User: My target is an arylesterase from Bacteroidota: MKKRKLVCLGDSLTEGYGVERVYWWSELLDRTLDIEIVNEGISGDTTGGMLARFKTSVIDHDPSHLLITGGTNDLYFGIPNHYIISNIMAMTRQARYRGIISVIGIPTPFFPPEPQSRHTFQEGMDYVKLIESYQEELRRYAKEDEFEVIDFSLNMEPHLFLEDGLHANEEGHRQMYKNARPILERIFDL

My starting design is a 63-residue minibinder: MRPSDEERLLSFFYSVKNYFDYVGREPTEADVEFFYKKLGSGLKAYEFEEIRKRFFEFLKENR

A model of the two together, with the target as the first chain:
């Protein structure tokens, strides 16, 4: 009964920033799949913040599965891939210790609305390329360690984003739902 | 069920602390303000002055 519960741990891409709850990809999954979906997205969160709240945001829900989607905000501040992935792996180890199965979410891309919008906090850093490099490394790491993956980046084209080019609009949330649904159907044998 | 306002604040504090632990220096008040402007959209339950004050209290307790 309670073994079919998924906690979605993440940032604004998980919370549903900028669109009404009815359009959130997590809400769409909750209404269409016979599993309980818990949204533990916090806009602005980093993988360090996600790890720090792991007990209250994940363990206390007693889920069967955990979806971890993070790192976009870490990259904005120039934190390197291996540090971010180390935090994600720490989360997966805490989940495994408690019998919770982890799923790795690949974050959506960034389509800067203006050329100057490409920059991170640090001068000379290309946020688009940092996200792309992180996505590739995260995919490889998840594959090598045999994690299930939900790739939220698939078919995410510029028109599916709000004007900031970072957060999905309503149609973008529907695409993210389409990216997640078949993976979850298989994982939960639905 | 949404994360509580206190969980949002704690997550923000660790985001800032972990960054400055990584770069190897102490955060200043201006650093906290910069992080707040970029990451703090979900902290609507708090005025920035309270966030800043509580952040430095948090740092003293979590060295």
């Amino acid at each position: 009964m309670k073994k079919r519960k998924l906690v979605c741990l993440g940032d604004s891409l998980t919370e549903g920033y900028g669109v009404e709850r009815v359009y959130w990809w997590s809400e769409l999954l909750d209404r269409t799949l016979d599993i309980e979906i818990v949204n533990e997205g916090i806009s602005g969160d980093t993988t360090g913040g996600m790890l720090a709240r792991f007990k209250t945001s994940v363990i206390d829900h007693d889920p069967s599965h955990l979806l971890i989607t993070g790192g976009t905000n870490d990259l904005y501040f120039g934190i390197p891939n291996h540090y971010i992935i180390s935090n994600i792996m720490a989360m997966t180890r805490q989940a495994r210790y408690r019998g919770i199965i982890s799923v790795i979410g690949i974050p959506t891309p960034f389509f800067p609305p203006e050329p100057q919008s490409r920059h991170t906090f640090q001068e000379g850093m290309d946020y688009v390329k940092l996200i792309e490099s992180y996505q590739e490394e995260l995919r490889r790491y998840a594959k090598e360690d045999e994690f299930e993956v939900i790739d939220f980046s698939l078919n995410m084209e510029p028109h599916l984003f709000l004007e900031d080019g970072l957060h999905a609009n309503e149609e973008g949330h529907r695409q993210m739902y389409k990216n997640a649904r078949p993976i979850l159907e298989r994982i939960f044998d639905l | 069920m949404r994360p509580s306002d206190e969980e949002r604040l704690l997550s923000f504090f660790y985001s800032v602390k972990n960054y400055f632990d990584y770069v190897g220096r102490e955060p200043t008040e201006a650093d906290v303000e910069f992080f707040y402007k970029k990451l703090g959209s979900g902290l609507k339950a708090y005025e920035f002055e309270e966030i800043r004050k509580r952040f430095f209290e948090f740092l003293k307790e979590n060295r």

How does it sit on the target?

Reply: Two helices supply most contacts. Along the first, binder Arg8, Ser11 and Ser15 meet target Glu15, Asp45 and Thr46, respectively. Binder Tyr19 joins Phe34, Phe35, Lys38 and Leu39 of the second helix around target Phe77. Structures and outcomes here are all computed, with each verdict resting on a predicted interface's score rather than an experiment.

User: Each trial changes the best binder so far, the parent sequence. What does p.Ser11Ala do?

Reply: It scores level with the parent sequence, which stays. This first-helix serine hydrogen-bonds to target Asp45, whereas alanine only grazes the surface, so the bond appears dispensable.

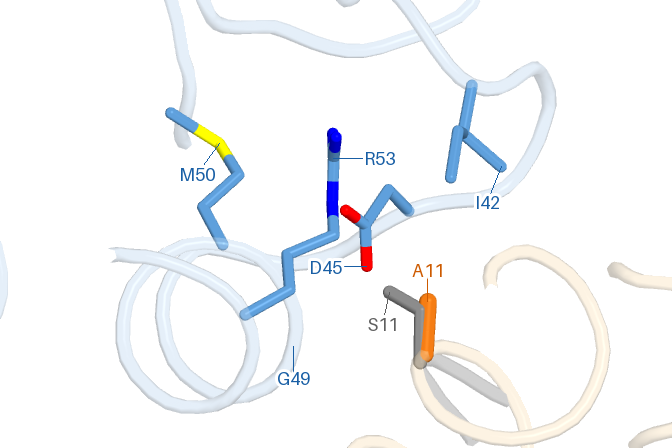
Binder p.Ser11Ala near target Asp45 and Gly49, with the old side chain gray, the new one orange and target residues blue. These views use one predicted model apiece and draw its polar contacts as dashes; the discussion ignores those that don't recur across predictions.

User: And p.Pro3Ala?

Reply: Computed binding goes down, so proline stays. From the binder's opening loop it rests against target Glu40 and Ile42, while alanine reaches only Ile42. The lost packing or ring rigidity may outweigh a new salt bridge between binder Arg2 and target Glu15.

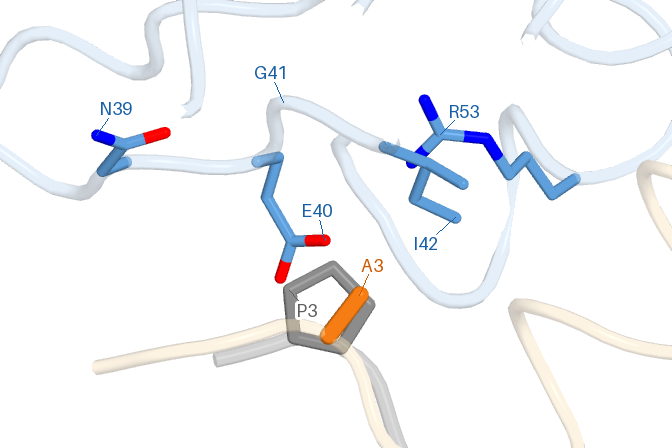
Binder p.Pro3Ala beside target Glu40 and Ile42.

User: What about p.Lys38Val?

Reply: The calculation favors it, and it joins the parent sequence. Both side chains lie against target Tyr76 and Phe77 from the second helix, so the contacts do not explain the gain.

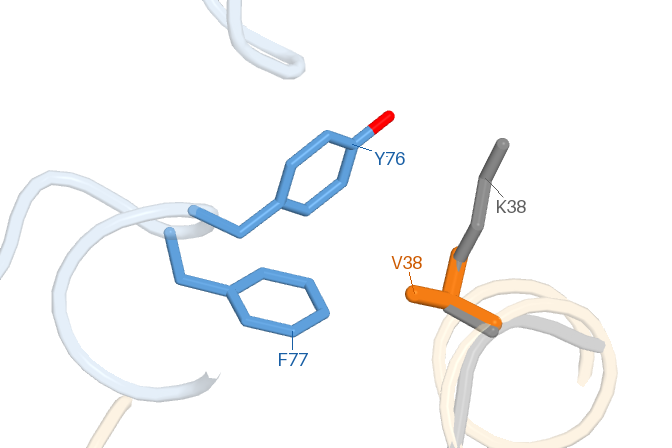
Binder p.Lys38Val with target Tyr76 and Phe77.

User: How does p.Ser11Ala fare on this background?

Reply: Computed binding holds steady, and serine is retained. Here it hydrogen-bonds to target Asp45, Arg53 and the Gly49 backbone, while alanine packs against target Ile42. Interface hydrogen bonds replace bonds to water, which may leave them little net value here.

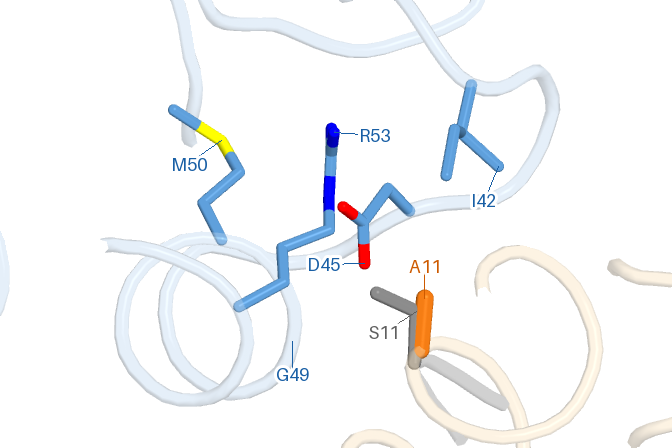
Binder p.Ser11Ala among target Ile42, Asp45, Gly49 and Arg53.

User: What happens with p.Gly42Ser?

Reply: It is predicted to stabilize the complex and is carried forward. Glycine in this binder loop has no lasting contact, whereas serine hydrogen-bonds to the backbone of target Ser43. That bond, or a less flexible loop, could account for the gain.

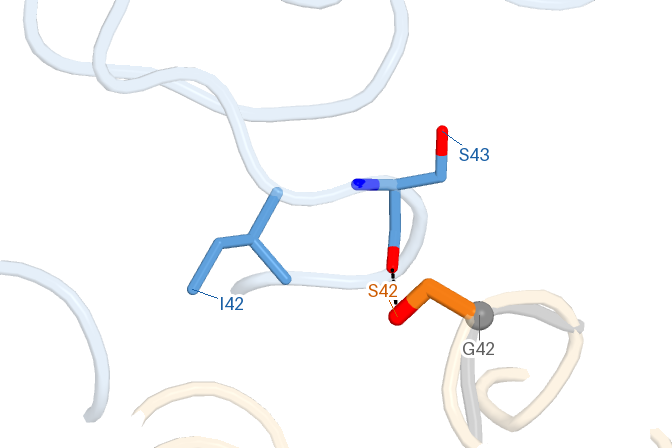
Binder p.Gly42Ser near target Ile42 and Ser43.

User: And p.Arg2Tyr, p.Ser11Leu and p.Phe35Val together?

Reply: They score far below the parent sequence and are dropped. Beforehand, binder Arg2 bonds to target Glu40 and the Thr56 backbone, binder Ser11 sits against target Asp45 and Gly49, and binder Phe35 touches target Phe77. The variant cannot be placed reliably, so its contacts are unknown. Leucine may crowd the serine's site, but no change is isolated.

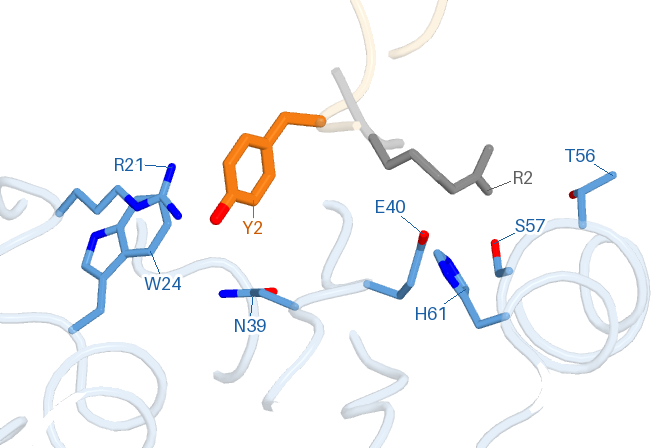
Binder p.Arg2Tyr with target Asn39, Glu40 and Thr56.

User: What about p.Glu7Val, p.Leu10Lys and p.Phe34Ile?

Reply: Computed binding goes up, and all three enter the parent sequence. In the first helix, Val7 trades glutamate's hydrogen bond to target Thr56 for packing against target Arg53. Binder Lys10 bonds to the backbone of target Ala52, where leucine has no steady partner. In the second helix, Ile34 keeps target Phe121 but loses Phe77, and elsewhere the bond from binder Ser42 disappears.

Removing a negative charge that starts out near target Glu40 may help, though the credit belongs to the set.

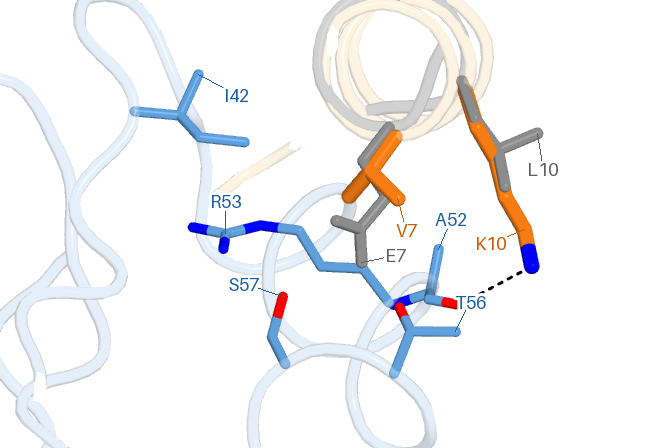
Binder p.Glu7Val and p.Leu10Lys near target Ala52, Arg53 and Thr56.

User: How does p.Pro3Gln do?

Reply: It is inferior by the score and is discarded. Glutamine keeps proline's contacts with target Glu40 and Ile42 and adds a hydrogen bond to the target Gly41 backbone, while binder Ser42 regains its bond. Contacts alone do not explain the loss. Since alanine also loses, proline's hold on the loop's shape may be what matters.

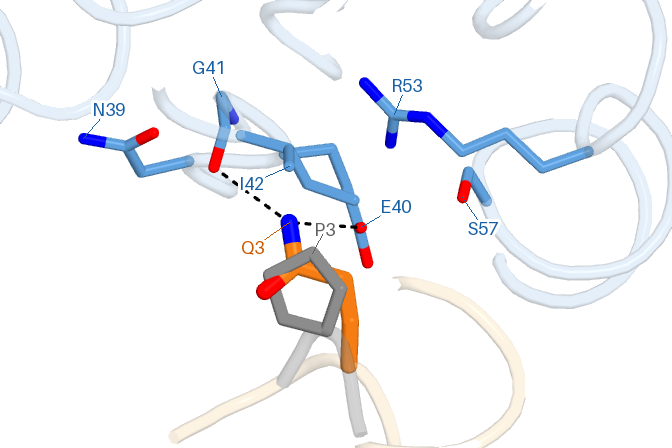
Binder p.Pro3Gln beside target Glu40, Gly41 and Ile42.

User: And p.Ser11Phe?

Reply: Computed binding goes down sharply, so serine stays. It nestles against target Gly49 and bonds to target Asp45, while the phenylalanine variant has no dependable bound arrangement. With alanine tolerated, excess bulk is a likelier cause than the missing hydroxyl.

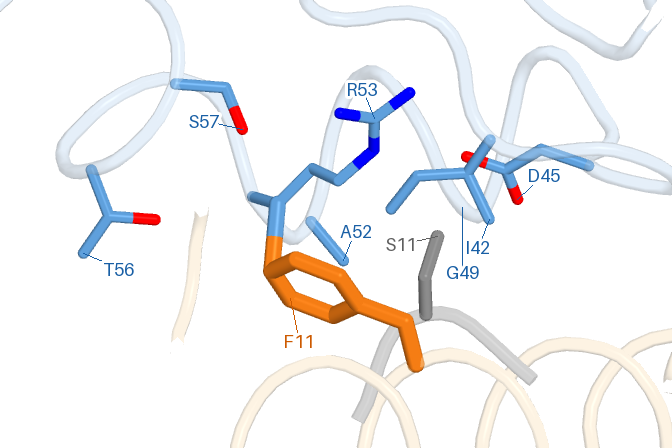
Binder p.Ser11Phe among target Asp45, Gly49 and Arg53.

User: What does the reversal p.Val38Lys do?

Reply: It scores about the same, and valine remains. Either residue leans on target Tyr76 and Phe77, lysine presumably through its hydrocarbon stem. Valine's earlier advantage thus seems to depend on the surrounding sequence, which now differs.

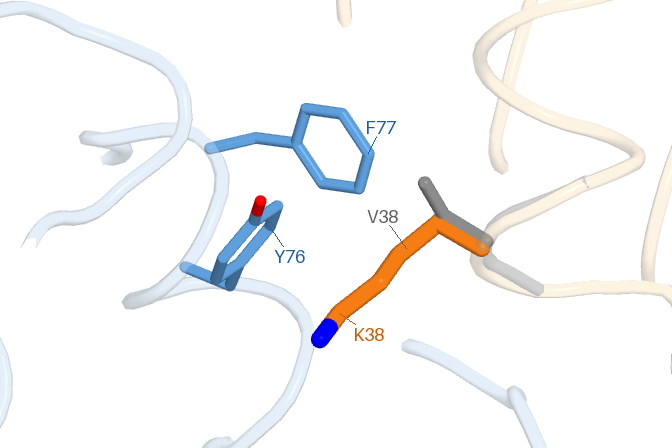
Binder p.Val38Lys with target Tyr76 and Phe77.

User: What about p.Arg8Phe?

Reply: The calculation strongly disfavors it, and it is rejected. This first-helix arginine forms a salt bridge with target Glu15 and lies along target Ile42. With phenylalanine, the binder's placement becomes uncertain. The rigid, uncharged ring cannot replace the bridge and may also fit poorly.

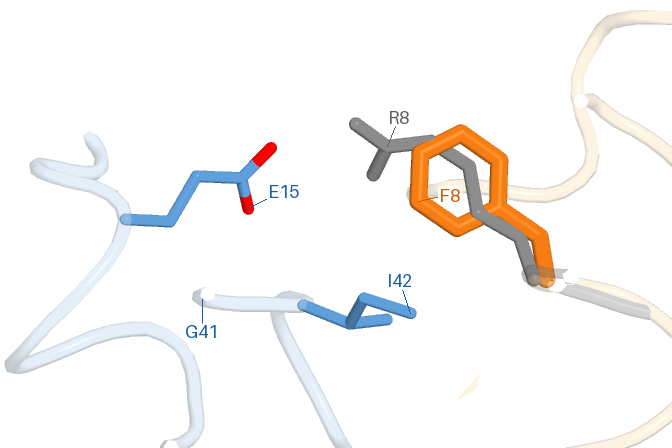
Binder p.Arg8Phe near target Glu15 and Ile42.

User: And p.Arg2Gly?

Reply: Computed binding is essentially unchanged, and the parent sequence stands. Arginine at this loop position now only brushes target Asn39, as does glycine, suggesting that the side chain contributes little.

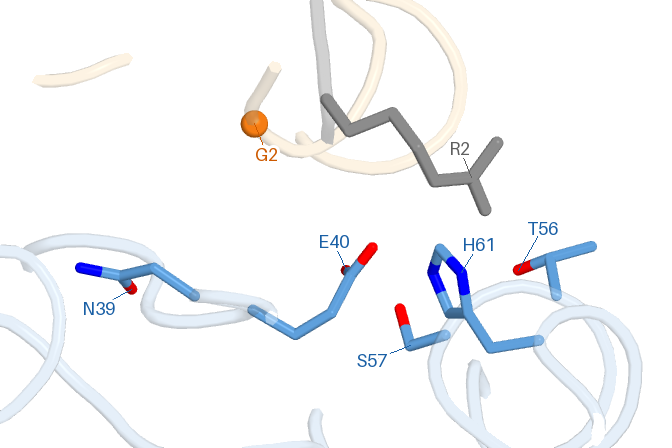
Binder p.Arg2Gly beside target Asn39 and Glu40.

User: How does p.Arg8Ser fare?

Reply: It is predicted to destabilize the complex, so arginine is kept. Serine still touches target Ile42 but loses the salt bridge to target Glu15, and the returning bond from binder Ser42 to target Ser43 does not compensate. A small and a large neutral replacement both lose, which points to the value of the charge pair.

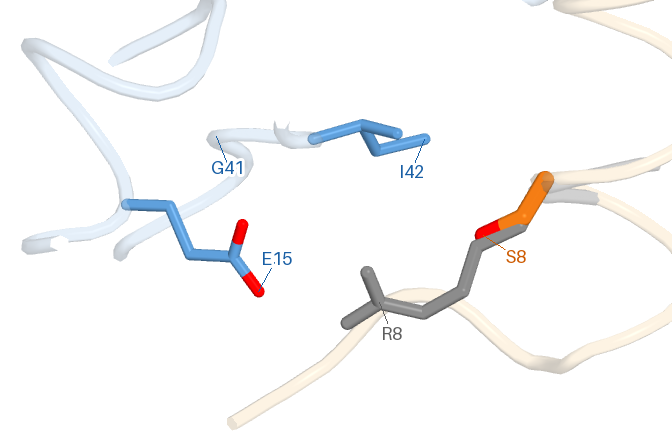
Binder p.Arg8Ser near target Glu15 and Ile42.

User: What happens with p.Val7Ile, p.Tyr14Thr and p.Tyr22Phe?

Reply: The set is far inferior by the score and is not adopted. All three lie in the binder's first helix. Ile7 adds target Thr56 to valine's contact with target Arg53, and Thr14 touches target Gly49 as well as the original Ala52. Phe22 keeps target Ile79 and Pro80 but loses Tyr83. Removing the ring at binder position 14 or the hydroxyl at 22 could be costly, but the effects cannot be separated.

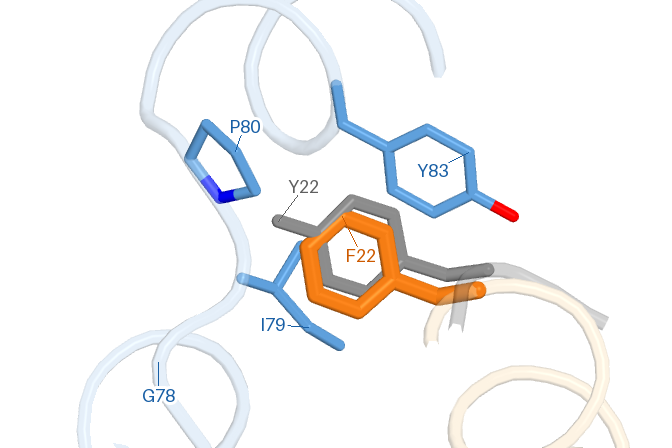
Binder p.Tyr22Phe with target Ile79, Pro80 and Tyr83.

User: And p.Phe35Met?

Reply: The calculation shows no clear preference, so phenylalanine stays. Methionine meets target Phe77 from the second helix just as the ring does, suggesting that a sizeable hydrophobic side chain suffices.

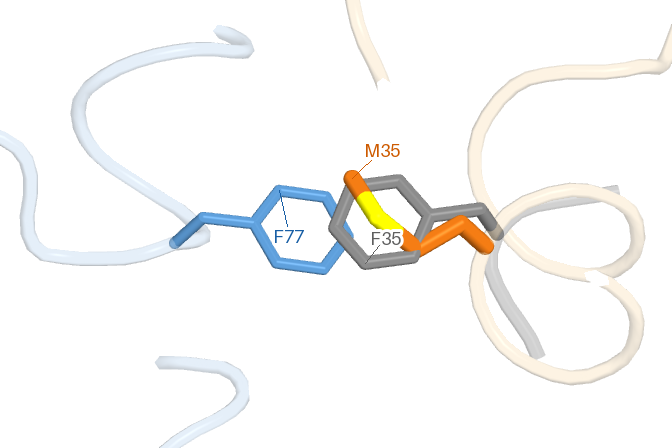
Binder p.Phe35Met beside target Phe77.

User: What about p.Arg2Ala?

Reply: It roughly ties with the parent sequence, which is retained. Arginine's glancing contact with target Asn39 disappears at no evident cost, in keeping with the glycine trial.

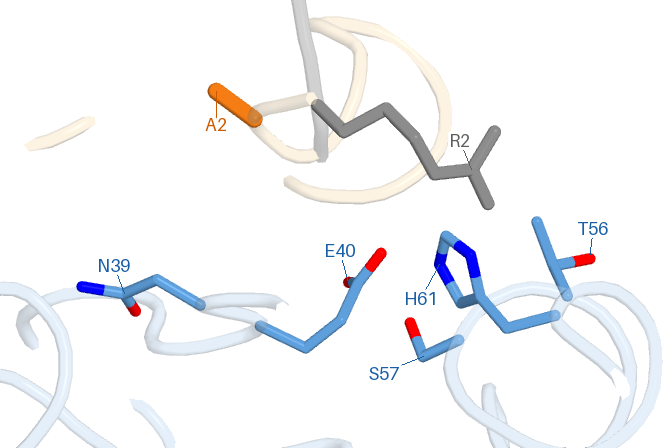
Binder p.Arg2Ala near target Asn39 and Glu40.

User: How do p.Val7Ile, p.Tyr14Asp and p.Tyr19Lys fare?

Reply: They are predicted to destabilize the complex greatly and are left out. In the parent sequence, binder Val7 rests on target Arg53, binder Tyr14 on target Ala52, and binder Tyr19 on target Phe77 and Ile79. No trustworthy arrangement emerges for the variant. Placing charges against nonpolar surfaces is a plausible cause, though no single change can be blamed.

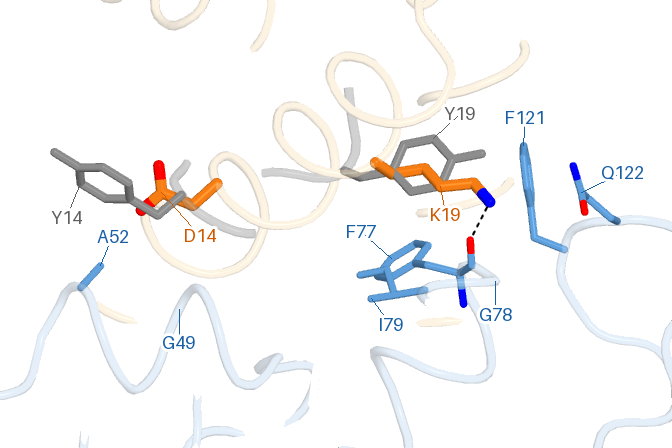
Binder p.Tyr19Lys and p.Tyr14Asp with target Ala52, Phe77 and Ile79.

User: Which design is best overall?

Reply: It carries p.Glu7Val, p.Leu10Lys, p.Phe34Ile, p.Lys38Val and p.Gly42Ser: MRPSDEVRLKSFFYSVKNYFDYVGREPTEADVEIFYKVLGSSLKAYEFEEIRKRFFEFLKENR

It scores far above the starting design, and its interface is predicted with confidence.

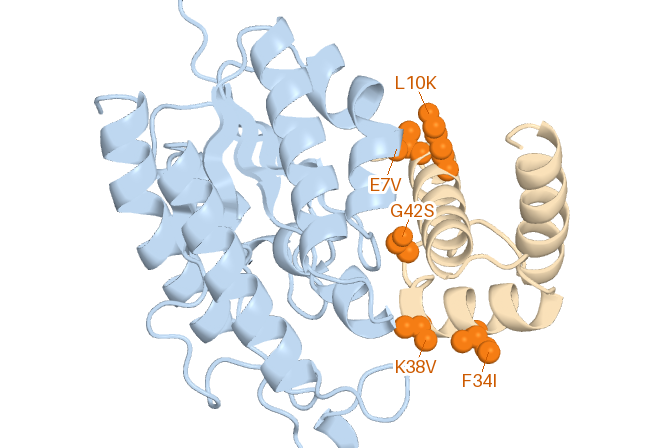
The final complex, with the target pale blue, the binder pale orange and side chains differing from the start as orange spheres.

User: What does this target want from a binder?

Reply: The predictions favor proline at binder position 3, against target Glu40 and Ile42, and arginine at 8, paired with target Glu15. Binder position 11 should stay small, as serine or alanine, beside target Gly49. Binder Val7, Lys10 and Ile34 are favored as a group, and Ser42 is favored when introduced, although its hydrogen bond does not persist.

Around target Phe77, the best model places nonpolar surface from binder Tyr19, Phe35, Val38 and Leu39, with methionine tolerated at 35 and lysine at 38. It also keeps binder Tyr14 on target Ala52 and binder Tyr22 by target Pro80 and Tyr83, though no tyrosine is tested alone. Binder position 2 can do without its long side chain.

The calculations argue against bulk at binder position 11, replacing Pro3 or neutralizing Arg8, and, less specifically, against replacing several first-helix tyrosines at once.